Student: The target is probable ribose-5-phosphate isomerase B from Mycoplasma pneumoniae: MQMNHPIYIASDHTGLELKSLVIKHLEQQKLQVIDLGPTELDPLDDYPDYAFLLAQTMQANPNSLGILICGTGVGVCMAANKAKGILAALVVDSKTAALARQHDDANVLCLSSRFVVPEENIKIVDEFLQAQFEGGRHSKRVGKIIAYEREK

The starting minibinder is: QEEEEEEERRFESLAKLFAALLKQAEKLSEKNVINAFRRLIKALGLEEYEEELIKAFEAAAEEVREKRRQ

In silico complex, binder last:
């Protein structure tokens, strides 16, 4: 049974190919994925602009999940985490992908297009999306992050 | 009546995204932003209004660009 969480995905120019592969993979699993772009190469684009667009879209659509791609994944992760309500996790190894959801309630997955091979990135996506936040003692820790954000 | 209220909520959701997309159209390729908007229209089940919504977006984006040039 599939959960009806819309998944938003975006990348800068470095992630076009990986983004297409991820979208195809998720559509084969009959998941709702919405590509926020780019769909045509723009070599002058900047990763923060797509990260901010995705974050704003998620703020308007509660219970959504996001996927962001840039060369290292670091930049989109930093940018997305500046937006209220976003808990972005850079994941470069499928072994820790589920934990980002399970322990930290991450709602945005950040991927490296240049330093993680596509097959591993697909495993990361699957592990992240299949996991659920475990709550319990983790809720208190995540709550500290949320409270700090709210004060600013 | 219930269907009308649900459609109104879909338009309210789209209106919030419209402003976000319009802001990004100044910084990103407008073609890529319009393509994203089409996908959002479809995701919200508002395809019936797609032509009208795209025309409104294009007009708003052009107006923003013209103000920036002046």
């Amino acid at each position: 049974m599939q959960m009806n969480h819309p998944i938003y995905i975006a990348s800068d120019h470095t992630g076009l190919e990986l983004k297409s592969l991820v979208i195809k993979h998720l559509e084969q699993q009959k998941l709702q994925v919405i590509d926020l772009g780019p769909t045509e190469l723009d070599p002058l684009d900047d990763y923060p602009d797509y990260a901010f667009l995705l974050a704003q879209t998620m703020q308007a659509n509660p219970n959504s999940l996001g996927i962001l791609i840039c060369g290292t994944g670091v930049g989109v992760c930093m940018a997305a985490n500046k937006a209220k309500g976003i808990l972005a996790a850079l994941v470069v190894d499928s072994k820790t992908a589920a934990l980002a959801r399970q322990h930290d309630d991450a709602n945005v997955l950040c991927l490296s297009s240049r330093f993680v091979v596509p097959e591993e990135n697909i495993k990361i996506v699957d592990e992240f999306l299949q996991a659920q936040f475990e709550g319990g003692r983790h809720s208190k820790r995540v709550g500290k992050i949320i409270a700090y954000e709210r004060e600013k | 009546q219930e269907e009308e209220e649900e459609e109104e909520r879909r338009f309210e959701s789209l209106a919030k995204l419209f402003a976000a997309l319009l802001k990004q159209a100044e910084k990103l390729s407008e073609k890529n932003v319009i393509n994203a908007f089409r996908r959002l229209i479809k995701a919200l089940g508002l395809e019936e209004y797609e032509e009208e919504l795209i025309k409104a977006f294009e007009a708003a984006a052009e107006e923003v660009r013209e103000k920036r040039r002046q």

Tutor: All structures and binding effects here are computed estimates, untested by experiment.

Student: Can a mutant with Q to F at position 24 and L to I at position 28 out-bind the starting design?

Tutor: No, it is predicted to fall short. Originally, binder Q24 rests on target L53, and loop residue L28 on target D49 and Y50. The mutant cannot be placed reliably, so contacts offer no explanation.

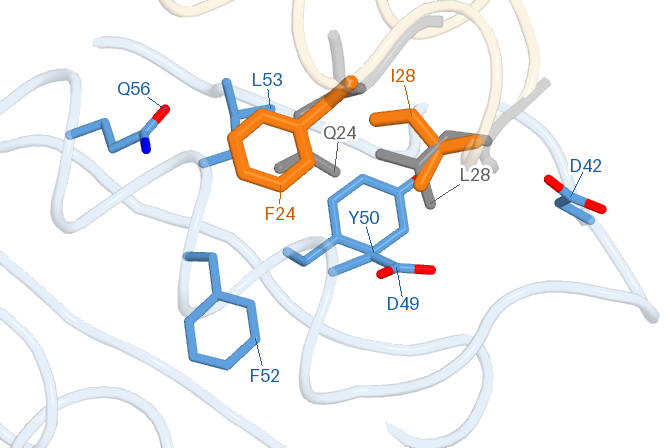
Binder Q to F at 24 and L to I at 28, old side chains gray and new orange, with target D49, Y50 and L53 in blue. Here and below, any dashes link polar atoms that lie close in one sampled model; only those that persist from model to model count as bonds in the text.

Student: How does Q to F at position 24, with R to N at position 39, change affinity?

Tutor: Predicted affinity rises greatly, making this the current lead. On helix 1, F24 extends beyond target L53 to F52 and Q56, plausibly burying more nonpolar surface. On helix 2, N39 loses arginine's packing against target D35 but keeps the hydrogen bond to its backbone. Either mutation could be responsible.

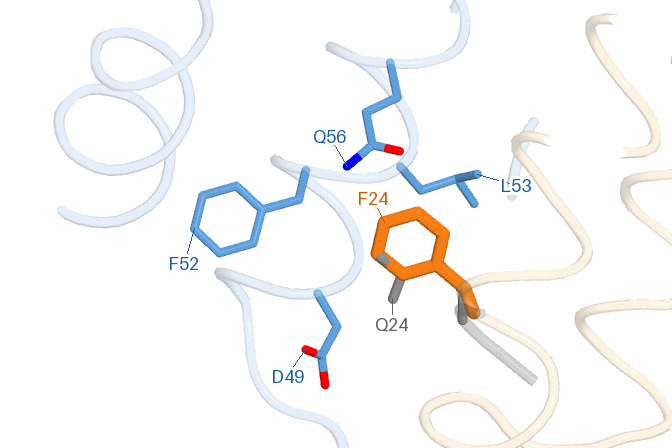
Binder Q to F at 24, with target F52, L53 and Q56.

Student: After K to F at position 16 and F to N at position 24, does the binder attach better?

Tutor: No, it is modeled as attaching less well. F16 on helix 1 meets target A60 more fully than lysine does. N24 keeps target L53 and hydrogen-bonds to Q56 but loses F52, perhaps a poor trade.

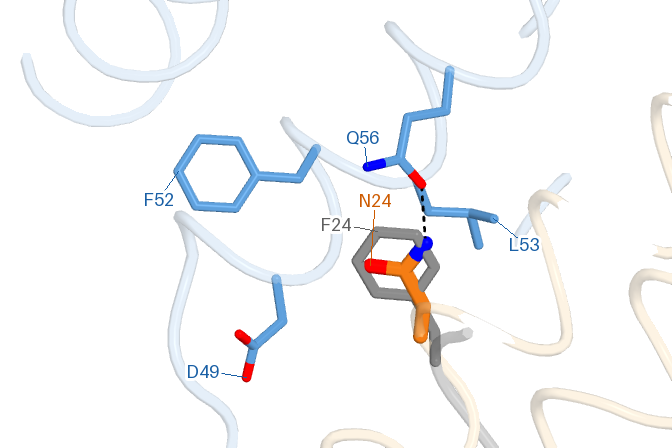
Binder F to N at 24, with target F52, L53 and Q56.

Student: What is the expected effect of K to H at position 27 and A to R at position 43?

Tutor: They are expected to diminish binding sharply. In the current lead, K27 lies against target D49, while A43 touches target I34 and makes a backbone hydrogen bond to Q32. Arginine might crowd that spot, but the mutant's placement is too uncertain to tell.

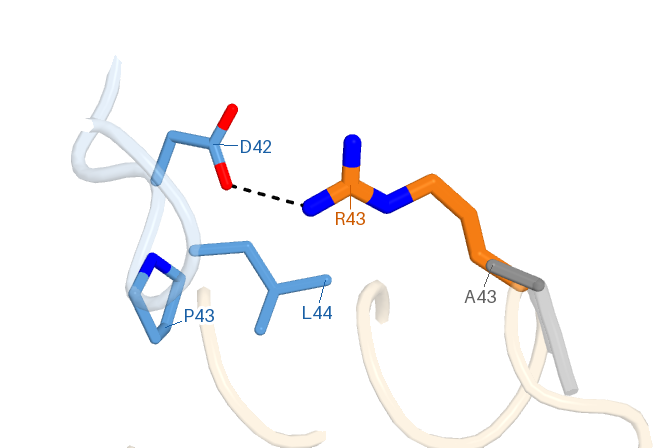
Binder A to R at 43, the old binder overlaid on the new pose, with target D42, P43 and L44.

Student: Can L to V at position 17, with N to Y at position 32, beat the current lead?

Tutor: No, it is predicted to fall far short, with no dependable binding arrangement. Binder L17 normally touches target T57. N32, on helix 2, rests on target P38 and hydrogen-bonds to T39 and the backbone of T39 and E40, a network tyrosine may be too bulky to reproduce.

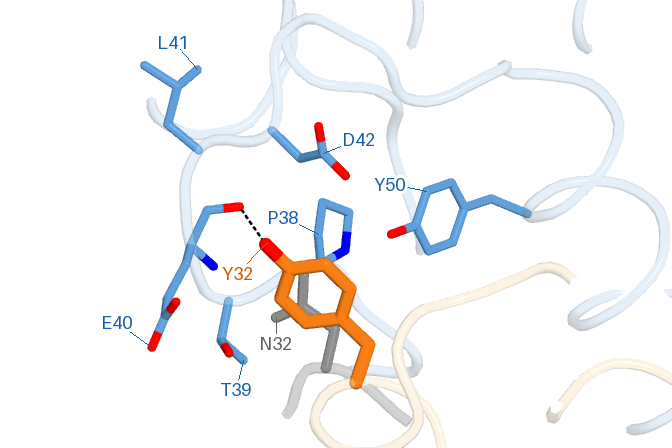
Binder N to Y at 32, with target P38, T39 and E40.

Student: How do L to Y at position 28 and N to R at position 32 change affinity?

Tutor: They lower predicted affinity steeply. Larger side chains replace both the leucine against target Y50 and the asparagine bonded to the target loop. Either might fit poorly, though the new contacts are uncertain.

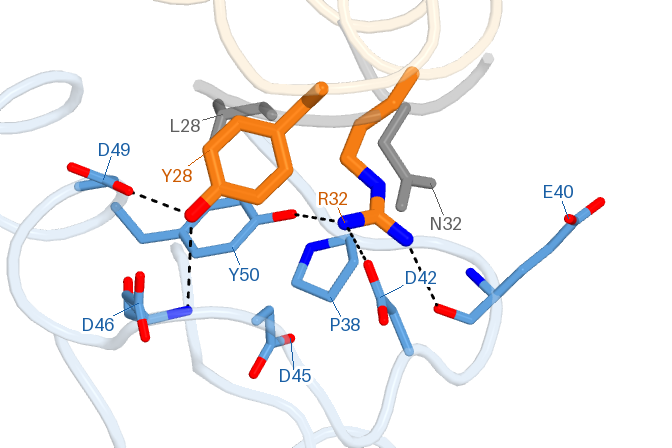
Binder L to Y at 28 and N to R at 32, with target P38, E40 and Y50.

Student: Does the binder attach better with F to V at position 24 and L to M at position 40?

Tutor: No, modeled binding is about as before, so the current lead stays. V24 touches only target L53. On helix 2, M40 grazes target I34, L36 and T57, where leucine sits against the first two. New contacts from binder K23 to target Q56 and binder L28 to target D49 may compensate.

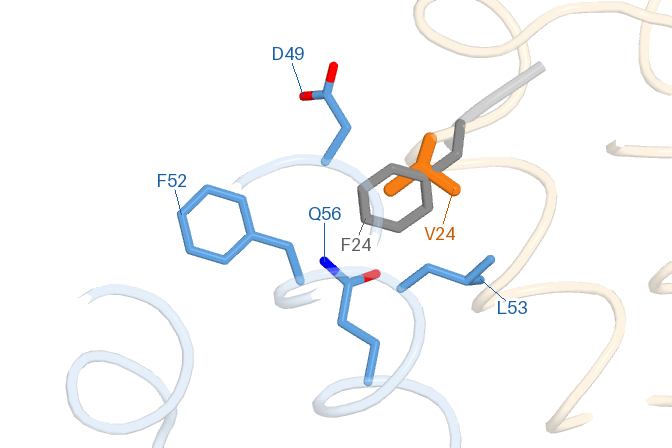
Binder F to V at 24, with target F52, L53 and Q56.

Student: What should I expect from N to K at position 32 and A to I at position 61?

Tutor: Much weaker predicted binding, with no trustworthy pose. Binder A61, on helix 3, has no consistent target contact, so losing N32's hydrogen bonds is the likelier cause. Asparagine's short amide both donates and accepts hydrogen bonds, whereas lysine's long side chain only donates.

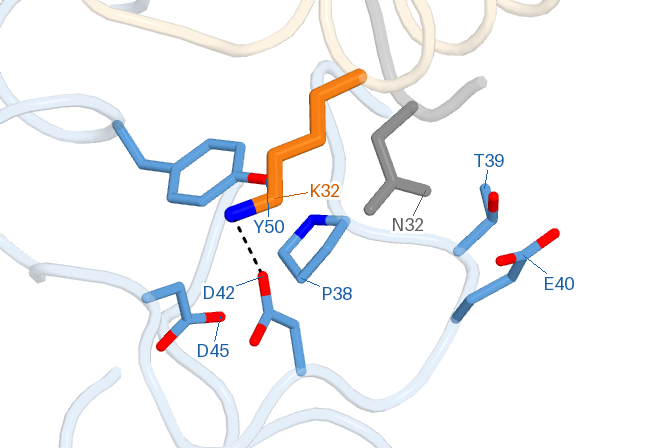
Binder N to K at 32, with target P38, T39 and E40.

Student: Can A to I at position 20, with E to A at position 30, out-bind the current lead?

Tutor: Yes, by a wide predicted margin, and both carry forward. On helix 1, A20 only brushes target L53 and Q56, whereas I20 settles against Q56, possibly filling a gap. Binder position 30 makes no lasting contact either way, but its contribution cannot be excluded.

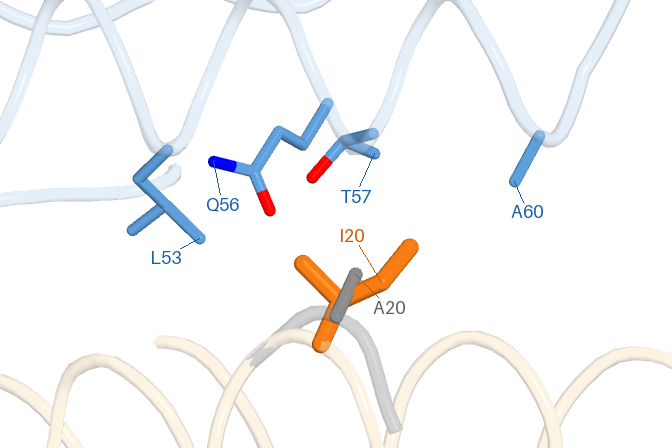
Binder A to I at 20, with target L53 and Q56.

Student: How do I to V at position 20 and L to I at position 28 change affinity?

Tutor: Predicted affinity is essentially unchanged, and neither is kept. V20 still meets target Q56. I28 adds target L53 to D49 and Y50, while binder F24 and K27 lose target D49, perhaps an even exchange.

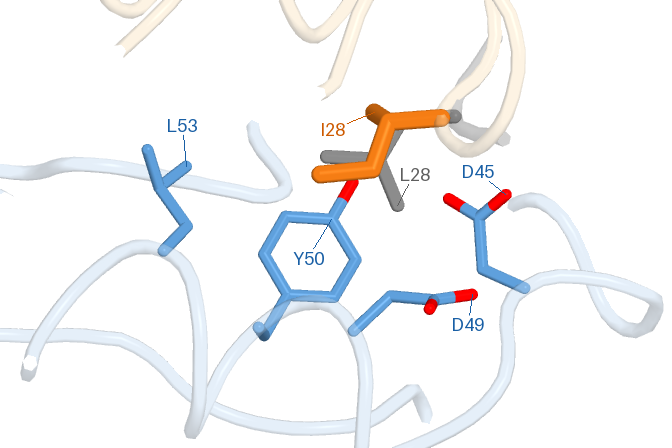
Binder L to I at 28, with target D49, Y50 and L53.

Student: After A to G at position 43, does the binder attach better?

Tutor: Yes, it is predicted to, and becomes the current lead. G43, on helix 2, keeps the backbone hydrogen bond to target Q32 but gives up touching I34. The contacts do not explain the gain.

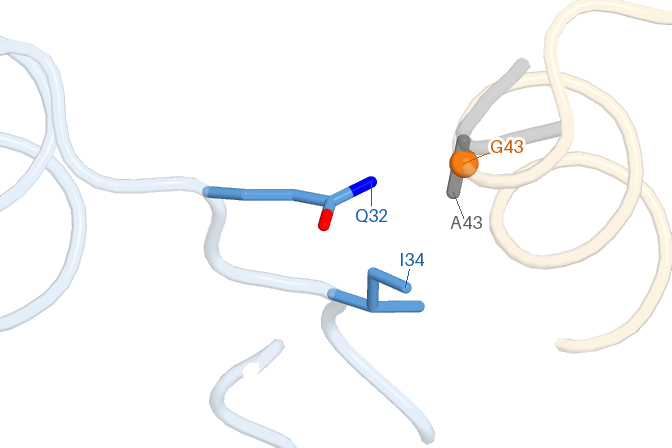
Binder A to G at 43, with target Q32 and I34.

Student: What is the expected effect of I to G at position 20 and F to M at position 24?

Tutor: Binding is expected to weaken greatly. G20 loses target Q56, and M24 trades target D49, F52 and Q56 for Y50, keeping L53. Binder K23 also loses its hydrogen bond to target Q56. Reduced packing and a more flexible helix could both contribute.

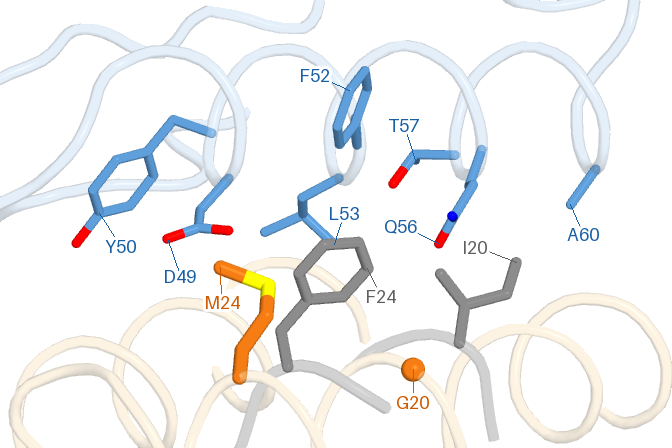
Binder I to G at 20 and F to M at 24, with target Y50, F52, L53 and Q56.

Student: Can I to V at position 20, with I to L at position 54, beat the current lead?

Tutor: No, the prediction is a tie. V20 preserves contact with target Q56, suggesting that a smaller branched side chain suffices. Binder position 54, on helix 3, stays off the interface.

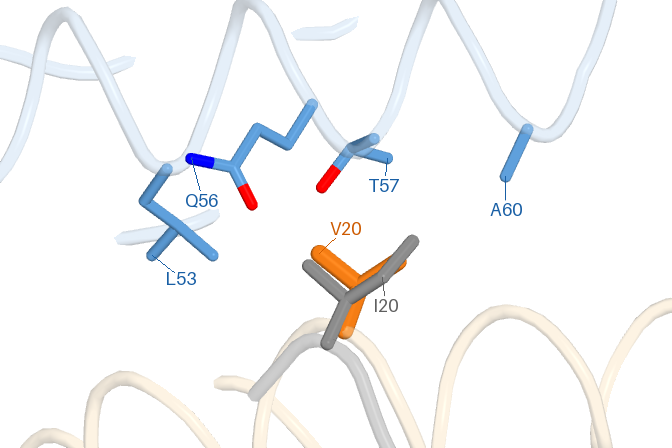
Binder I to V at 20, with target L53 and Q56.

Student: How do L to F at position 17 and L to M at position 40 change affinity?

Tutor: They raise predicted affinity slightly, and both join the current lead. F17 keeps target T57 and adds L36, while M40 moves from target L36 to Y8 and I34. Together they may cover this largely nonpolar patch more fully.

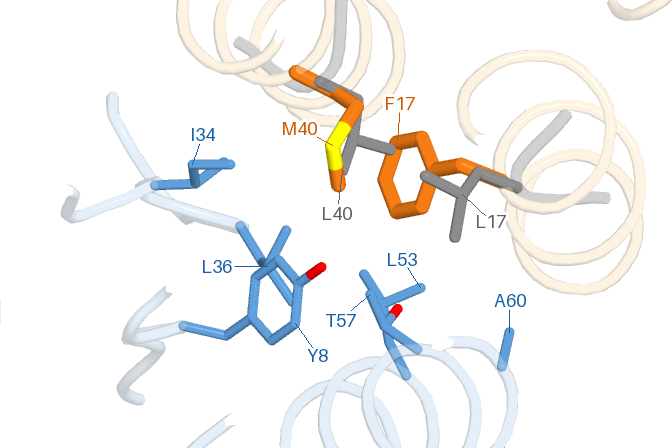
Binder L to F at 17 and L to M at 40, with target Y8, I34, L36 and T57.

Student: Does the binder attach better with F to L at position 24 and N to R at position 35?

Tutor: No, it is modeled as attaching far less well. L24 retains only target L53. On helix 2, R35 merely skims target T39, where asparagine packs and hydrogen-bonds. Either loss could matter.

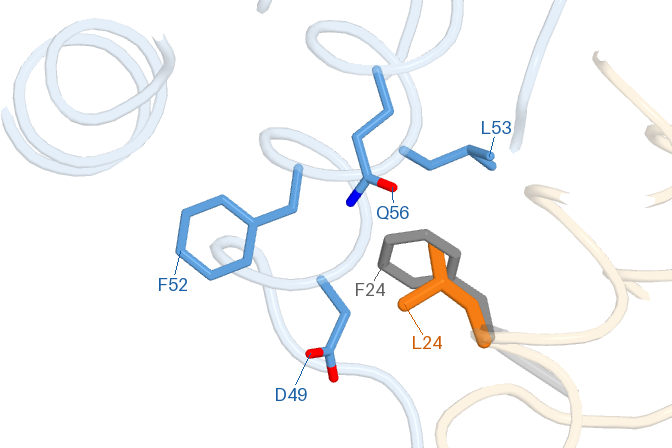
Binder F to L at 24, with target D49, F52, L53 and Q56.

Student: What should I expect from L to I at position 28 and A to K at position 59?

Tutor: No appreciable effect is expected, so the current lead stands. I28 touches target D49 and Y50 as leucine does, and neither residue at binder position 59, on helix 3, steadily engages the target.

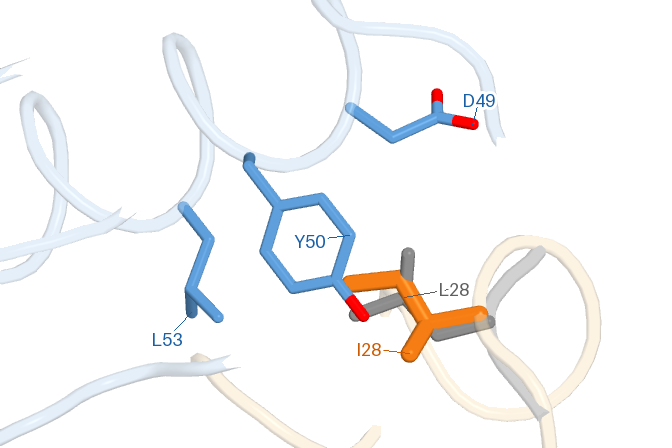
Binder L to I at 28, with target D49, Y50 and L53.

Student: Which design is best overall?

Tutor: The one carrying F17, I20, F24, A30, N39, M40 and G43, predicted to bind far better than the start: QEEEEEEERRFESLAKFFAILLKFAEKLSAKNVINAFRNMIKGLGLEEYEEELIKAFEAAAEEVREKRRQ

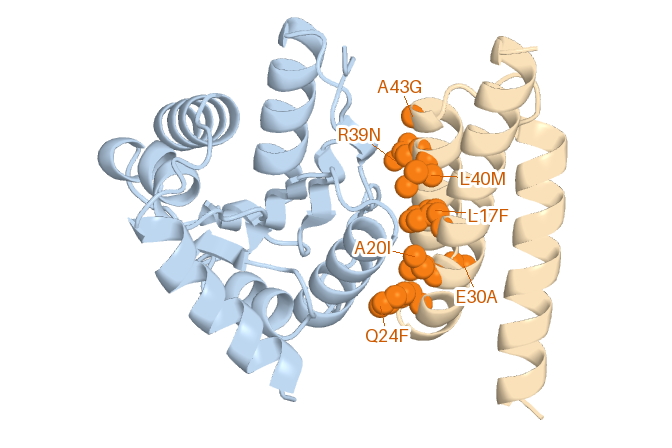
The final complex, target pale blue and binder pale orange, with side chains changed from the start as orange spheres.

Student: What does this target want from a binder?

Tutor: The predictions favor nonpolar packing from helix 1: isoleucine or valine at 20 against target Q56, and phenylalanine at 24 across target D49, F52, L53 and Q56, although one mutant with valine there ties. Binder F17 and M40 together add a little, and in later designs position 28 accepts leucine or isoleucine against target Y50.

On helix 2, they favor compact hydrogen-bonding asparagines at 32 and 35, beside target T39, and at 39, facing target D35, along with glycine at 43. They argue against long or bulky replacements at binder positions 32, 35 and 43, and glycine at 20, though each of those warnings comes from paired mutations.